# Editing a minibinder against a bacterial sce7726 family protein

The target is a bacterial protein of the sce7726 family, or possibly one domain of it.

Target sequence: MKSLYNYLKKSYRNEYFYKNTILNKLLRGRHSINTTTALSEMPIGKSIADFILLNGKGVVYEIKTELDKLDRLDNQINDYYEVFNYVVVITNDKHLNKVMARYKDTTVGILVLTTRNTLSEVQKPKENNSLLNTKAMYNFLRKEERKRVIAQNHM

Starting binder sequence: SEEEEYERLFDKGDALFFRIFAAVQAEDAKAFLRELEAGLREFAGHPEMLAIVERTKKALEAVEGNETYDVMLNIQQDYMEELDAYFD

Predicted complex (target, then binder):
Amino acid sequence: MKSLYNYLKKSYRNEYFYKNTILNKLLRGRHSINTTTALSEMPIGKSIADFILLNGKGVVYEIKTELDKLDRLDNQINDYYEVFNYVVVITNDKHLNKVMARYKDTTVGILVLTTRNTLSEVQKPKENNSLLNTKAMYNFLRKEERKRVIAQNHM
Amino acid sequence: SEEEEYERLFDKGDALFFRIFAAVQAEDAKAFLRELEAGLREFAGHPEMLAIVERTKKALEAVEGNETYDVMLNIQQDYMEELDAYFD
Repeated sequence: MKSLYNYLKKSYRNEYFYKNTILNKLLRGRHSINTTTALSEMPIGKSIADFILLNGKGVVYEIKTELDKLDRLDNQINDYYEVFNYVVVITNDKHLNKVMARYKDTTVGILVLTTRNTLSEVQKPKENNSLLNTKAMYNFLRKEERKRVIAQNHM
Repeated sequence: SEEEEYERLFDKGDALFFRIFAAVQAEDAKAFLRELEAGLREFAGHPEMLAIVERTKKALEAVEGNETYDVMLNIQQDYMEELDAYFD
């Protein structure tokens, strides 16, 4: 069990480092840190968005590490477009070709994260209103509102 | 026991990682250096961990005056990878 304990802590820490580093790079480079609200691990439909950055518009970021499988990506992106007009996939060298084969010349934004944590833009996201769904938007707002009410009552 | 000491050593290295992470996210190179120096004291008697912390400290000192966010982040990533390799 000693090696399992260390493995689990290592895995948590490495994921924490990776995802929070990406968030900080997005806030510093692509959004204004002073005017942007970041939501993490937010349910949208049947999916959970890694980050949603809000600054006049909402952009959903889905992060795919080298260890992730891409099997659910189409469903995740469709879920996100039901609530938000901008979706960006952050991928790596391992998955880049598969992501490009699926989403090149679509509205989906594509960023590549290098092994040295440099974000490179491969495809700029475009506004997509075609999948917006009133029920999905309502369900998202109820979940977000519920979290906000809980936080207010514990202040 | 030897297993408990191994686990405690790993936990100390992991705790140092999070203190360094806070310094790097604050863009505070002086805090980064202070945490590394604390790590040298914390790992007295543990030569492999001392070597990892010393290499990290030397990398930070080598970029004195140019401790940008990305440079410090890469130095922290090297610490994380060395830590993981040692306990692997």

Every structure and outcome here comes from computer prediction, and no binding has been measured.

## 1. What does D84E do in the binder's fourth helix?

The variant ranks about level with the starting design, which remains the current lead. Binder D84 packs against target K10, forms a salt bridge with R13 and hydrogen-bonds to N14. The longer glutamate keeps the K10 and N14 contacts but gives up the bridge. New contacts from binder Q77 and M80 to target Y18, and from binder L83 to target R13, may make up the difference.

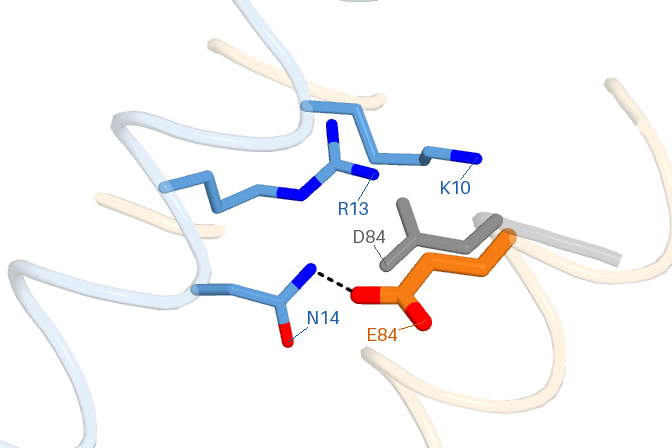
D84E is shown with target K10, R13 and N14, with the old side chain gray, the new one orange and target residues blue, as in all the close-ups. The close-ups each come from a single predicted structure, whose polar contacts are dashed; the text counts only contacts that most of the models share.

## 2. How does E7W/D78E fare, with edits in helices 1 and 4?

It ranks far lower than the current lead. Binder E7 ordinarily rests on target Y5, while binder D78 forms a salt bridge with target R116. The variant cannot be placed reliably on the target, so its contacts are unknown. The bulky tryptophan may fit poorly, or the longer acid may be badly positioned, but the two effects cannot be separated.

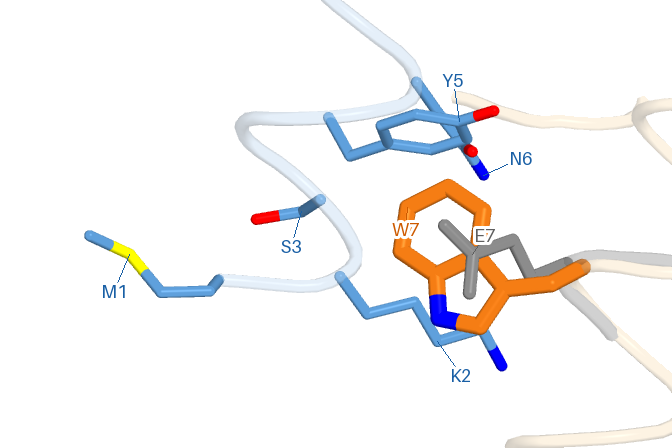
E7W is shown near target M1, K2, S3, Y5 and N6, with the variant laid onto the earlier design's pose.

## 3. What comes of Q76K/D78S, both in helix 4?

This pair ranks far lower. In the current lead, binder Q76 packs against target F17 and binder D78 pairs with target R116. The variant has no dependable predicted position. Adding a positive charge and removing a negative one plausibly works against a target surface rich in lysine and arginine, though neither edit is tested alone.

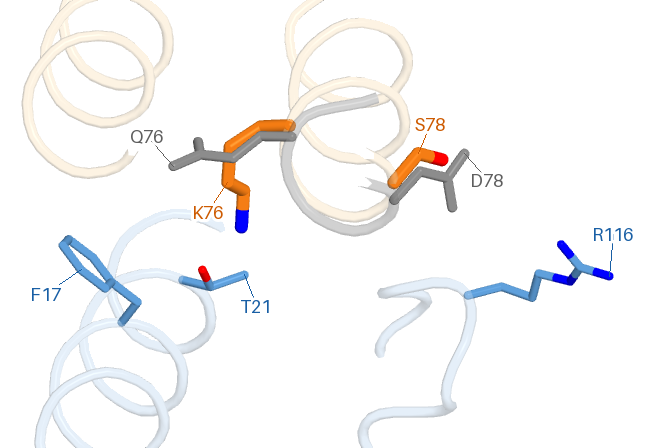
Q76K/D78S is shown with target F17, T21 and R116.

## 4. How does helix 1 respond to D11H/F17M?

The design ranks lower. Binder D11 packs on and hydrogen-bonds to target Y5 and forms a salt bridge with K9, whereas histidine makes no consistent contact. Methionine at binder position 17 still reaches target R13 and F17. However, binder L73 and Q76 lose touch with target F17, even as binder F18 gains it. Either the missing polar contacts or the rearranged packing could be responsible.

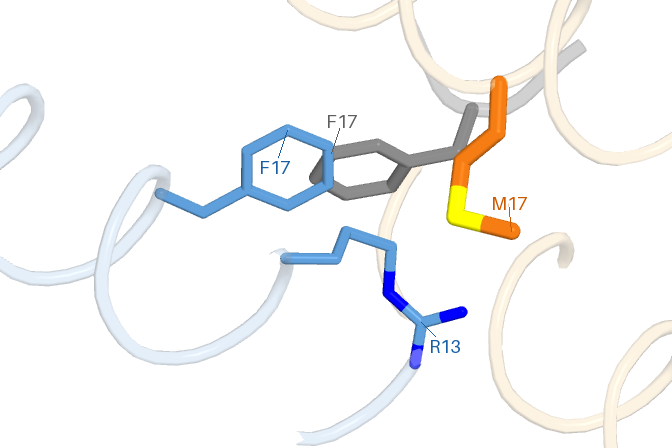
F17M is shown with target R13 and F17.

## 5. What follows from E27G/Q76I, in a loop and in helix 4?

The result ranks lower than the current lead. Glycine removes the salt bridge and packing between binder E27 and target R28. The binder also adopts a different pose, in which I76 only grazes target I150, while the original glutamine lay against target F17. Losing the bridge might help unseat the binder, but the isoleucine could contribute too.

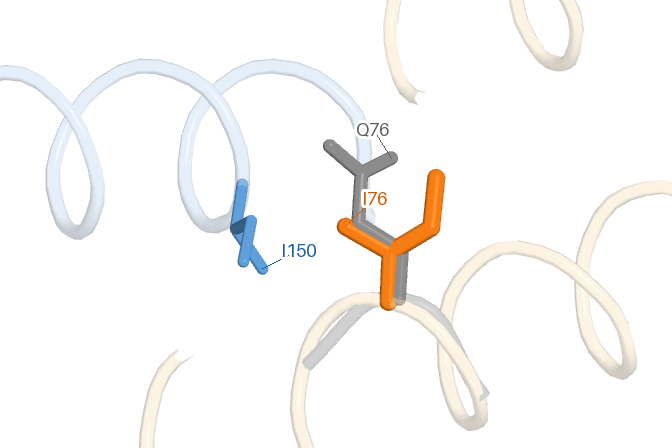
Q76I is shown with target I150, with the old binder laid onto the new pose.

## 6. What does F21H/T68N do, in helix 1 and a loop?

It ranks higher and becomes the current lead, so both edits carry forward. Binder F21 packed against target Y16, F17 and N20. Histidine keeps the Y16 and N20 packing and adds a hydrogen bond to Y16, which suggests that a polar ring suits this partly polar patch. Binder position 68 has no steady contact with either side chain, although an indirect contribution remains possible.

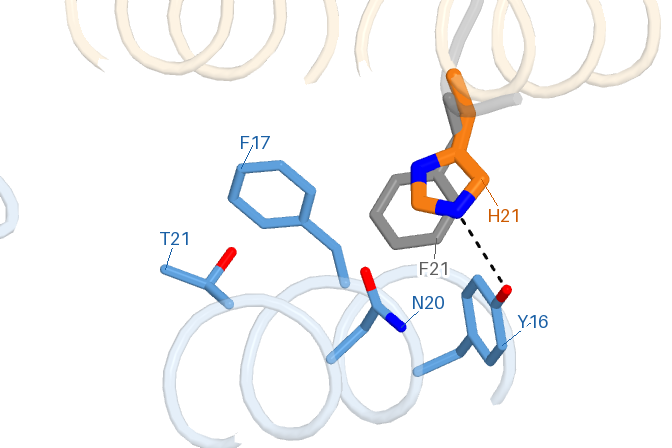
F21H is shown with target Y16, F17, N20 and T21.

## 7. What is the effect of E3L, near the start of helix 1?

This edit ranks higher and joins the current lead. Binder E3 lay against target K2, and the leucine packs on target M1 instead. Binder E2 and Y6 also come to pack on M1, with Y6 hydrogen-bonding to its backbone. Leucine is a natural nonpolar partner for methionine, and it appears to draw the target's N-terminus into the interface.

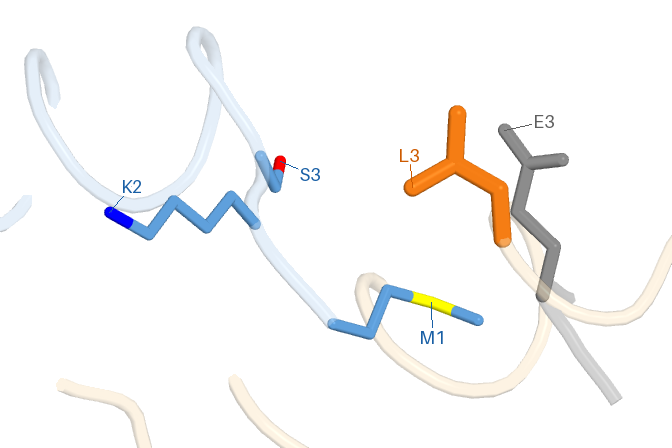
E3L is shown with target M1, K2 and S3.

## 8. How does E2K/E27A fare, in helix 1 and the following loop?

The variant ranks far lower. In the current lead, binder E2 packs on target M1 and binder E27 forms a salt bridge with target R28. With both replaced, no trustworthy pose emerges. Removing two acids and adding a lysine probably makes a poorer match for this positive surface, though the share of each edit is unknown.

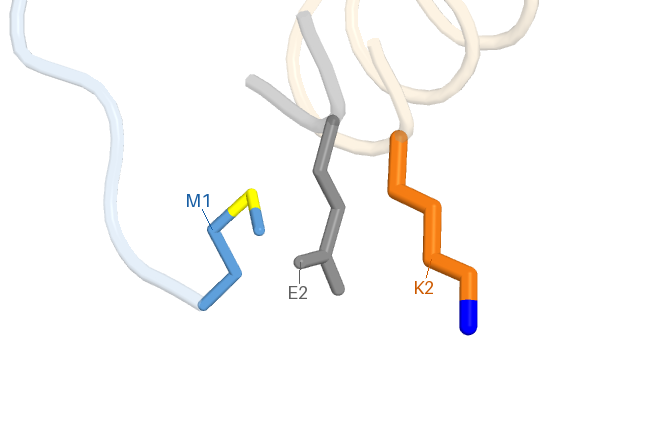
E2K is shown near target M1, with the variant laid onto the earlier design's pose.

## 9. What does D88E do at the binder's C-terminus?

The ranking hardly moves, and the edit is not kept. Binder D88 only brushes target M1 and K10. Glutamate packs against target K2 and hydrogen-bonds to its backbone. Contacts made by a potentially mobile chain end may simply be worth little.

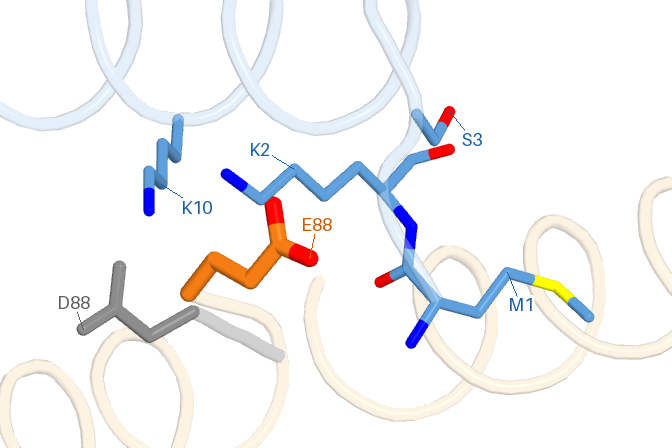
D88E is shown with target M1, K2, S3 and K10.

## 10. What comes of Y6F/E81L, in helices 1 and 4?

The pair ranks higher, and both edits enter the current lead. Phenylalanine at binder position 6 keeps the packing on target M1 and S3 but lacks the hydroxyl, and the hydrogen bond to the M1 backbone disappears. Binder position 81 makes no regular target contact before or after. The contacts do not explain the gain, which might come from a more nonpolar partner for M1 or from an effect of leucine on the binder's own helix.

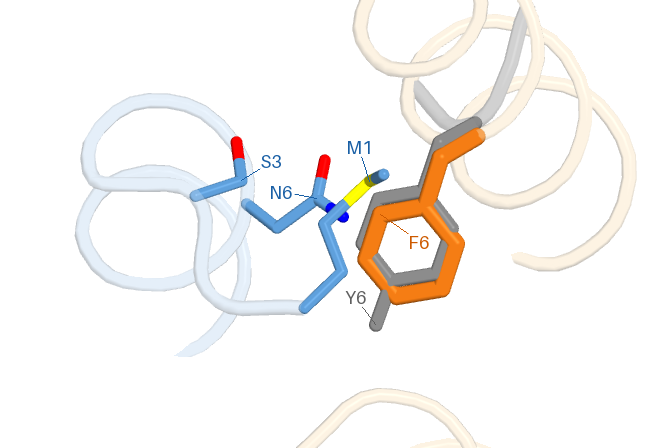
Y6F is shown with target M1, S3 and N6.

## 11. What happens with Y69K in helix 4?

It ranks far lower than the current lead. Binder Y69 packs against target N24 and R28, and the lysine variant has no reliable placement. An aromatic ring offers a broad surface for an arginine to lie on. Lysine removes that surface and would bring a positive charge near R28, so both changes probably hurt.

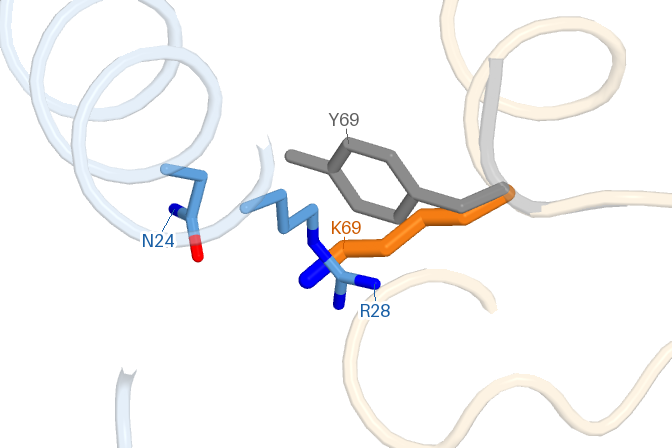
Y69K is shown near target N24 and R28, with the variant laid onto the earlier design's pose.

## 12. What does D11E do in helix 1?

The two designs rank about equally, so D11 stays. Glutamate preserves the packing and hydrogen bond with target Y5 but loses the salt bridge to K9, and binder M80 slips off target N14. The bridge seems dispensable here, perhaps because binder D14 also pairs with target K9.

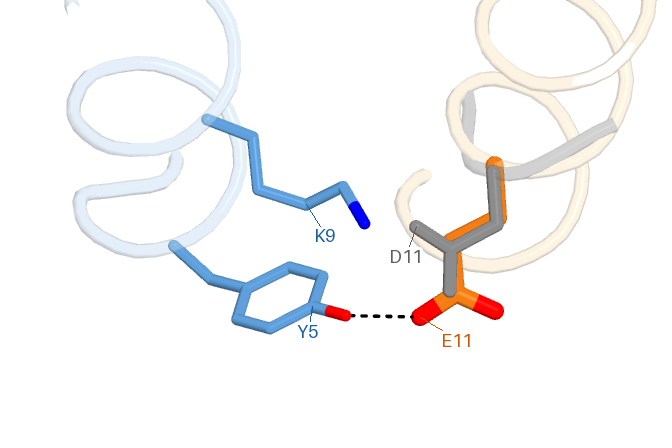
D11E is shown with target Y5 and K9.

## 13. How does Y69S fare in helix 4?

Serine ranks lower than tyrosine. It hydrogen-bonds to target R28 but loses the ring's packing against N24 and R28. The drop is smaller than with lysine, which fits the idea that losing the ring is costly and adding a positive charge costs more.

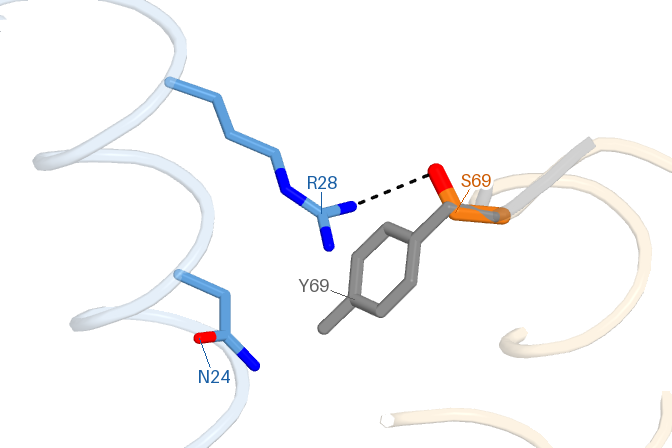
Y69S is shown with target N24 and R28.

## 14. What follows from F17I/F87E, in helices 1 and 4?

Together they rank far lower. Binder I17 still packs on target R13 and F17. Binder F87 had only skimmed target N6, while E87 gains a salt bridge to K10. Despite this and a few other new contacts, binder E2, L3 and F6 all lose target M1. That loss may outweigh the gains, but it cannot be assigned to either edit.

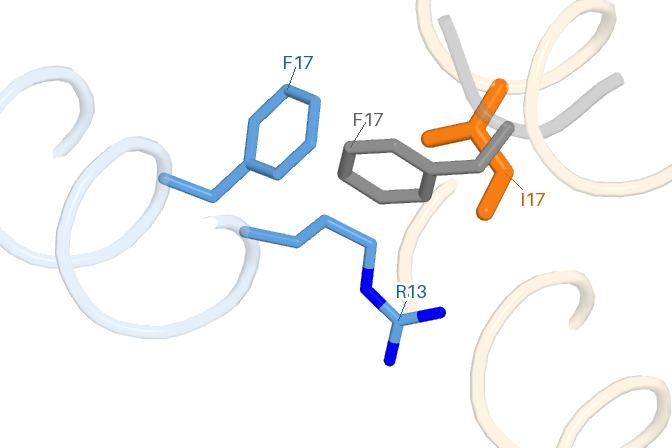
F17I is shown with target R13 and F17.

## 15. What is the effect of D84Q in helix 4?

The design ranks far lower. Like the glutamate in trial 1, glutamine keeps target K10 and N14, loses the R13 salt bridge, and brings binder Q77 and M80 to target Y18. Since glutamate was tolerated, negative charge may matter more than that particular bridge. The comparison is imperfect, however, because the current lead now has contacts from binder E2, L3 and F6 to target M1, and this variant loses them all.

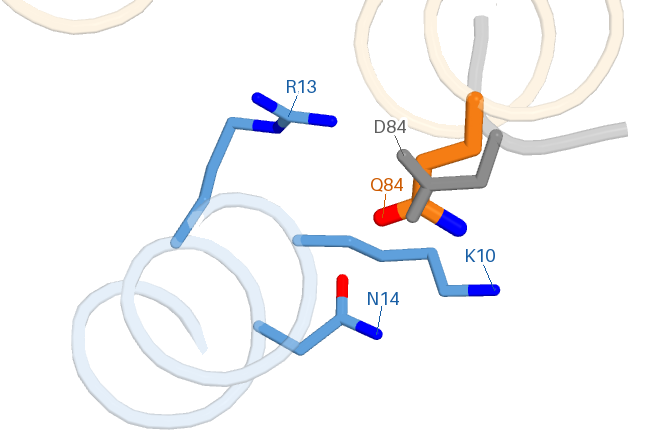
D84Q is shown with target K10, R13 and N14.

## 16. What does Q77W do in helix 4?

It ranks much the same as the current lead and is not adopted. Binder Q77 packs on target F17 and hydrogen-bonds to N117. Tryptophan trades that bond for wider packing across target F17, Y18, T21 and N117. Meanwhile, binder L73 loses target N117, and binder N74 and D78 lose target R116. The gains and losses appear to cancel.

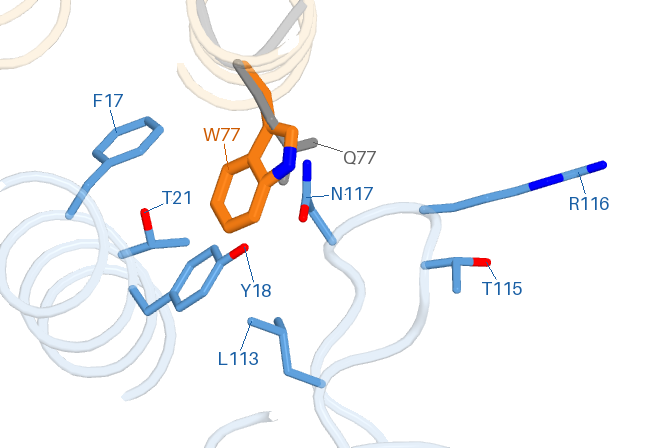
Q77W is shown with target F17, Y18, T21, L113, T115, R116 and N117.

## 17. How does Q25D/E27K fare, where helix 1 meets the loop?

This variant ranks far lower. The hydrogen bond from binder position 25 shifts from target N24 to N20, and binder K27 puts a positive charge beside target R28 in place of a salt bridge. Binder H21 also loses its hydrogen bond to target Y16, and binder D78 its bridge to target R116. Repulsion is a likely cause, though Q25D may share the responsibility.

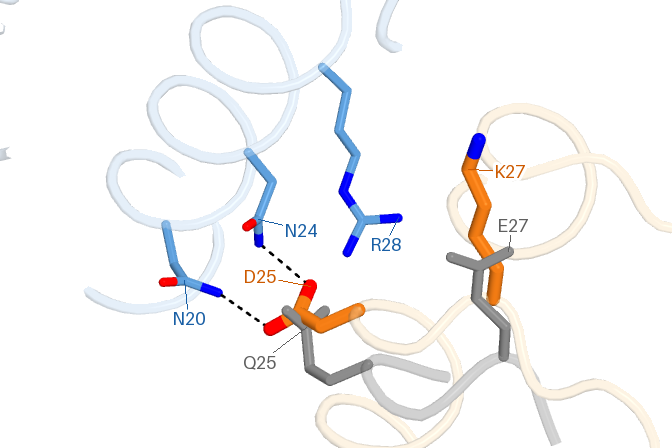
Q25D/E27K is shown with target N20, N24 and R28.

## 18. What comes of F10W/H21F, both in helix 1?

The pair ranks far lower than the current lead. Binder F10 packs against target N6, K9 and K10, whereas tryptophan touches only K10. Restoring phenylalanine at binder position 21 gives packing on target Y16 and N20 but removes the hydrogen bond. Binder E2, L3 and F6 again lose target M1. A poor fit for the larger ring and the missing bond could both contribute.

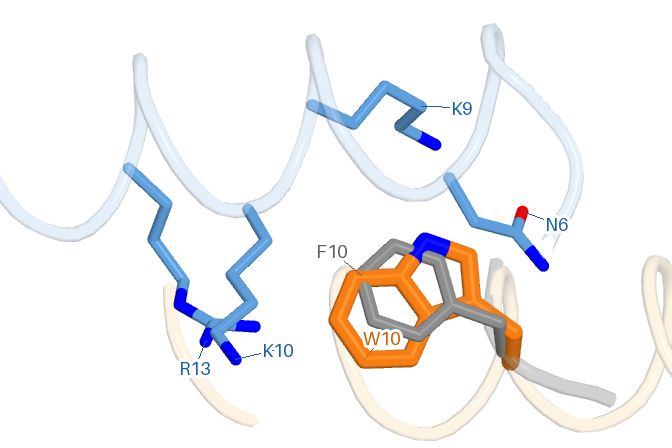
F10W is shown with target N6, K9, K10 and R13.

## What does this target want from a binder?

The best design is the one from trial 10, carrying E3L/Y6F/F21H/T68N/E81L. It ranks far higher than the starting design, and its interface is predicted with confidence.

Final binder sequence: SELEEFERLFDKGDALFFRIHAAVQAEDAKAFLRELEAGLREFAGHPEMLAIVERTKKALEAVEGNENYDVMLNIQQDYMLELDAYFD

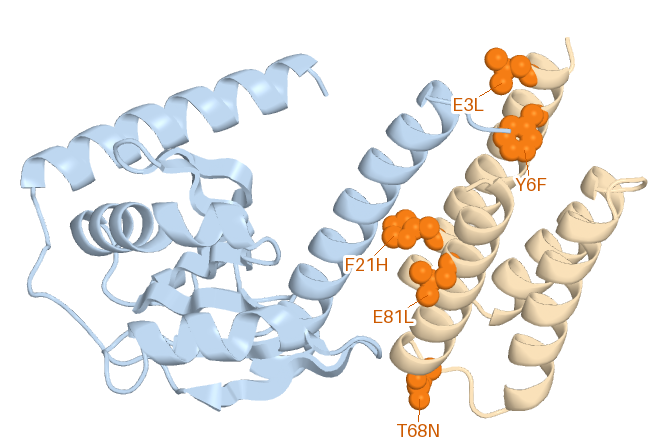
The whole final complex is shown with the target pale blue, the binder pale orange and the side chains that differ from the start as orange spheres.

The predictions favor a nonpolar center bordered by acids, presented mainly by helices 1 and 4. Binder F17, L73, Q76, Q77 and M80 gather around target F17, while binder F10 and F18 lie against the neighboring helical surface. Binder D11, D14, E27, D70, D78, D84 and D88 pair with target K9, K10, R13, K25, R28 and R116. Glutamate is tolerated at binder positions 11, 84 and 88, without benefit.

Single edits give the clearest support for leucine at binder position 3 against target M1, tyrosine at 69 against target N24 and R28, and an acid at 84. Paired edits also favor histidine at binder position 21, hydrogen-bonded to target Y16, and phenylalanine at 6, though their partners N68 and L81 may contribute.

The predictions argue against positive charge near target R28, against neutralizing the interface acids, and against changes that release target M1. Extra bulk or an added contact is not enough by itself, since what it gains can be lost elsewhere along the interface.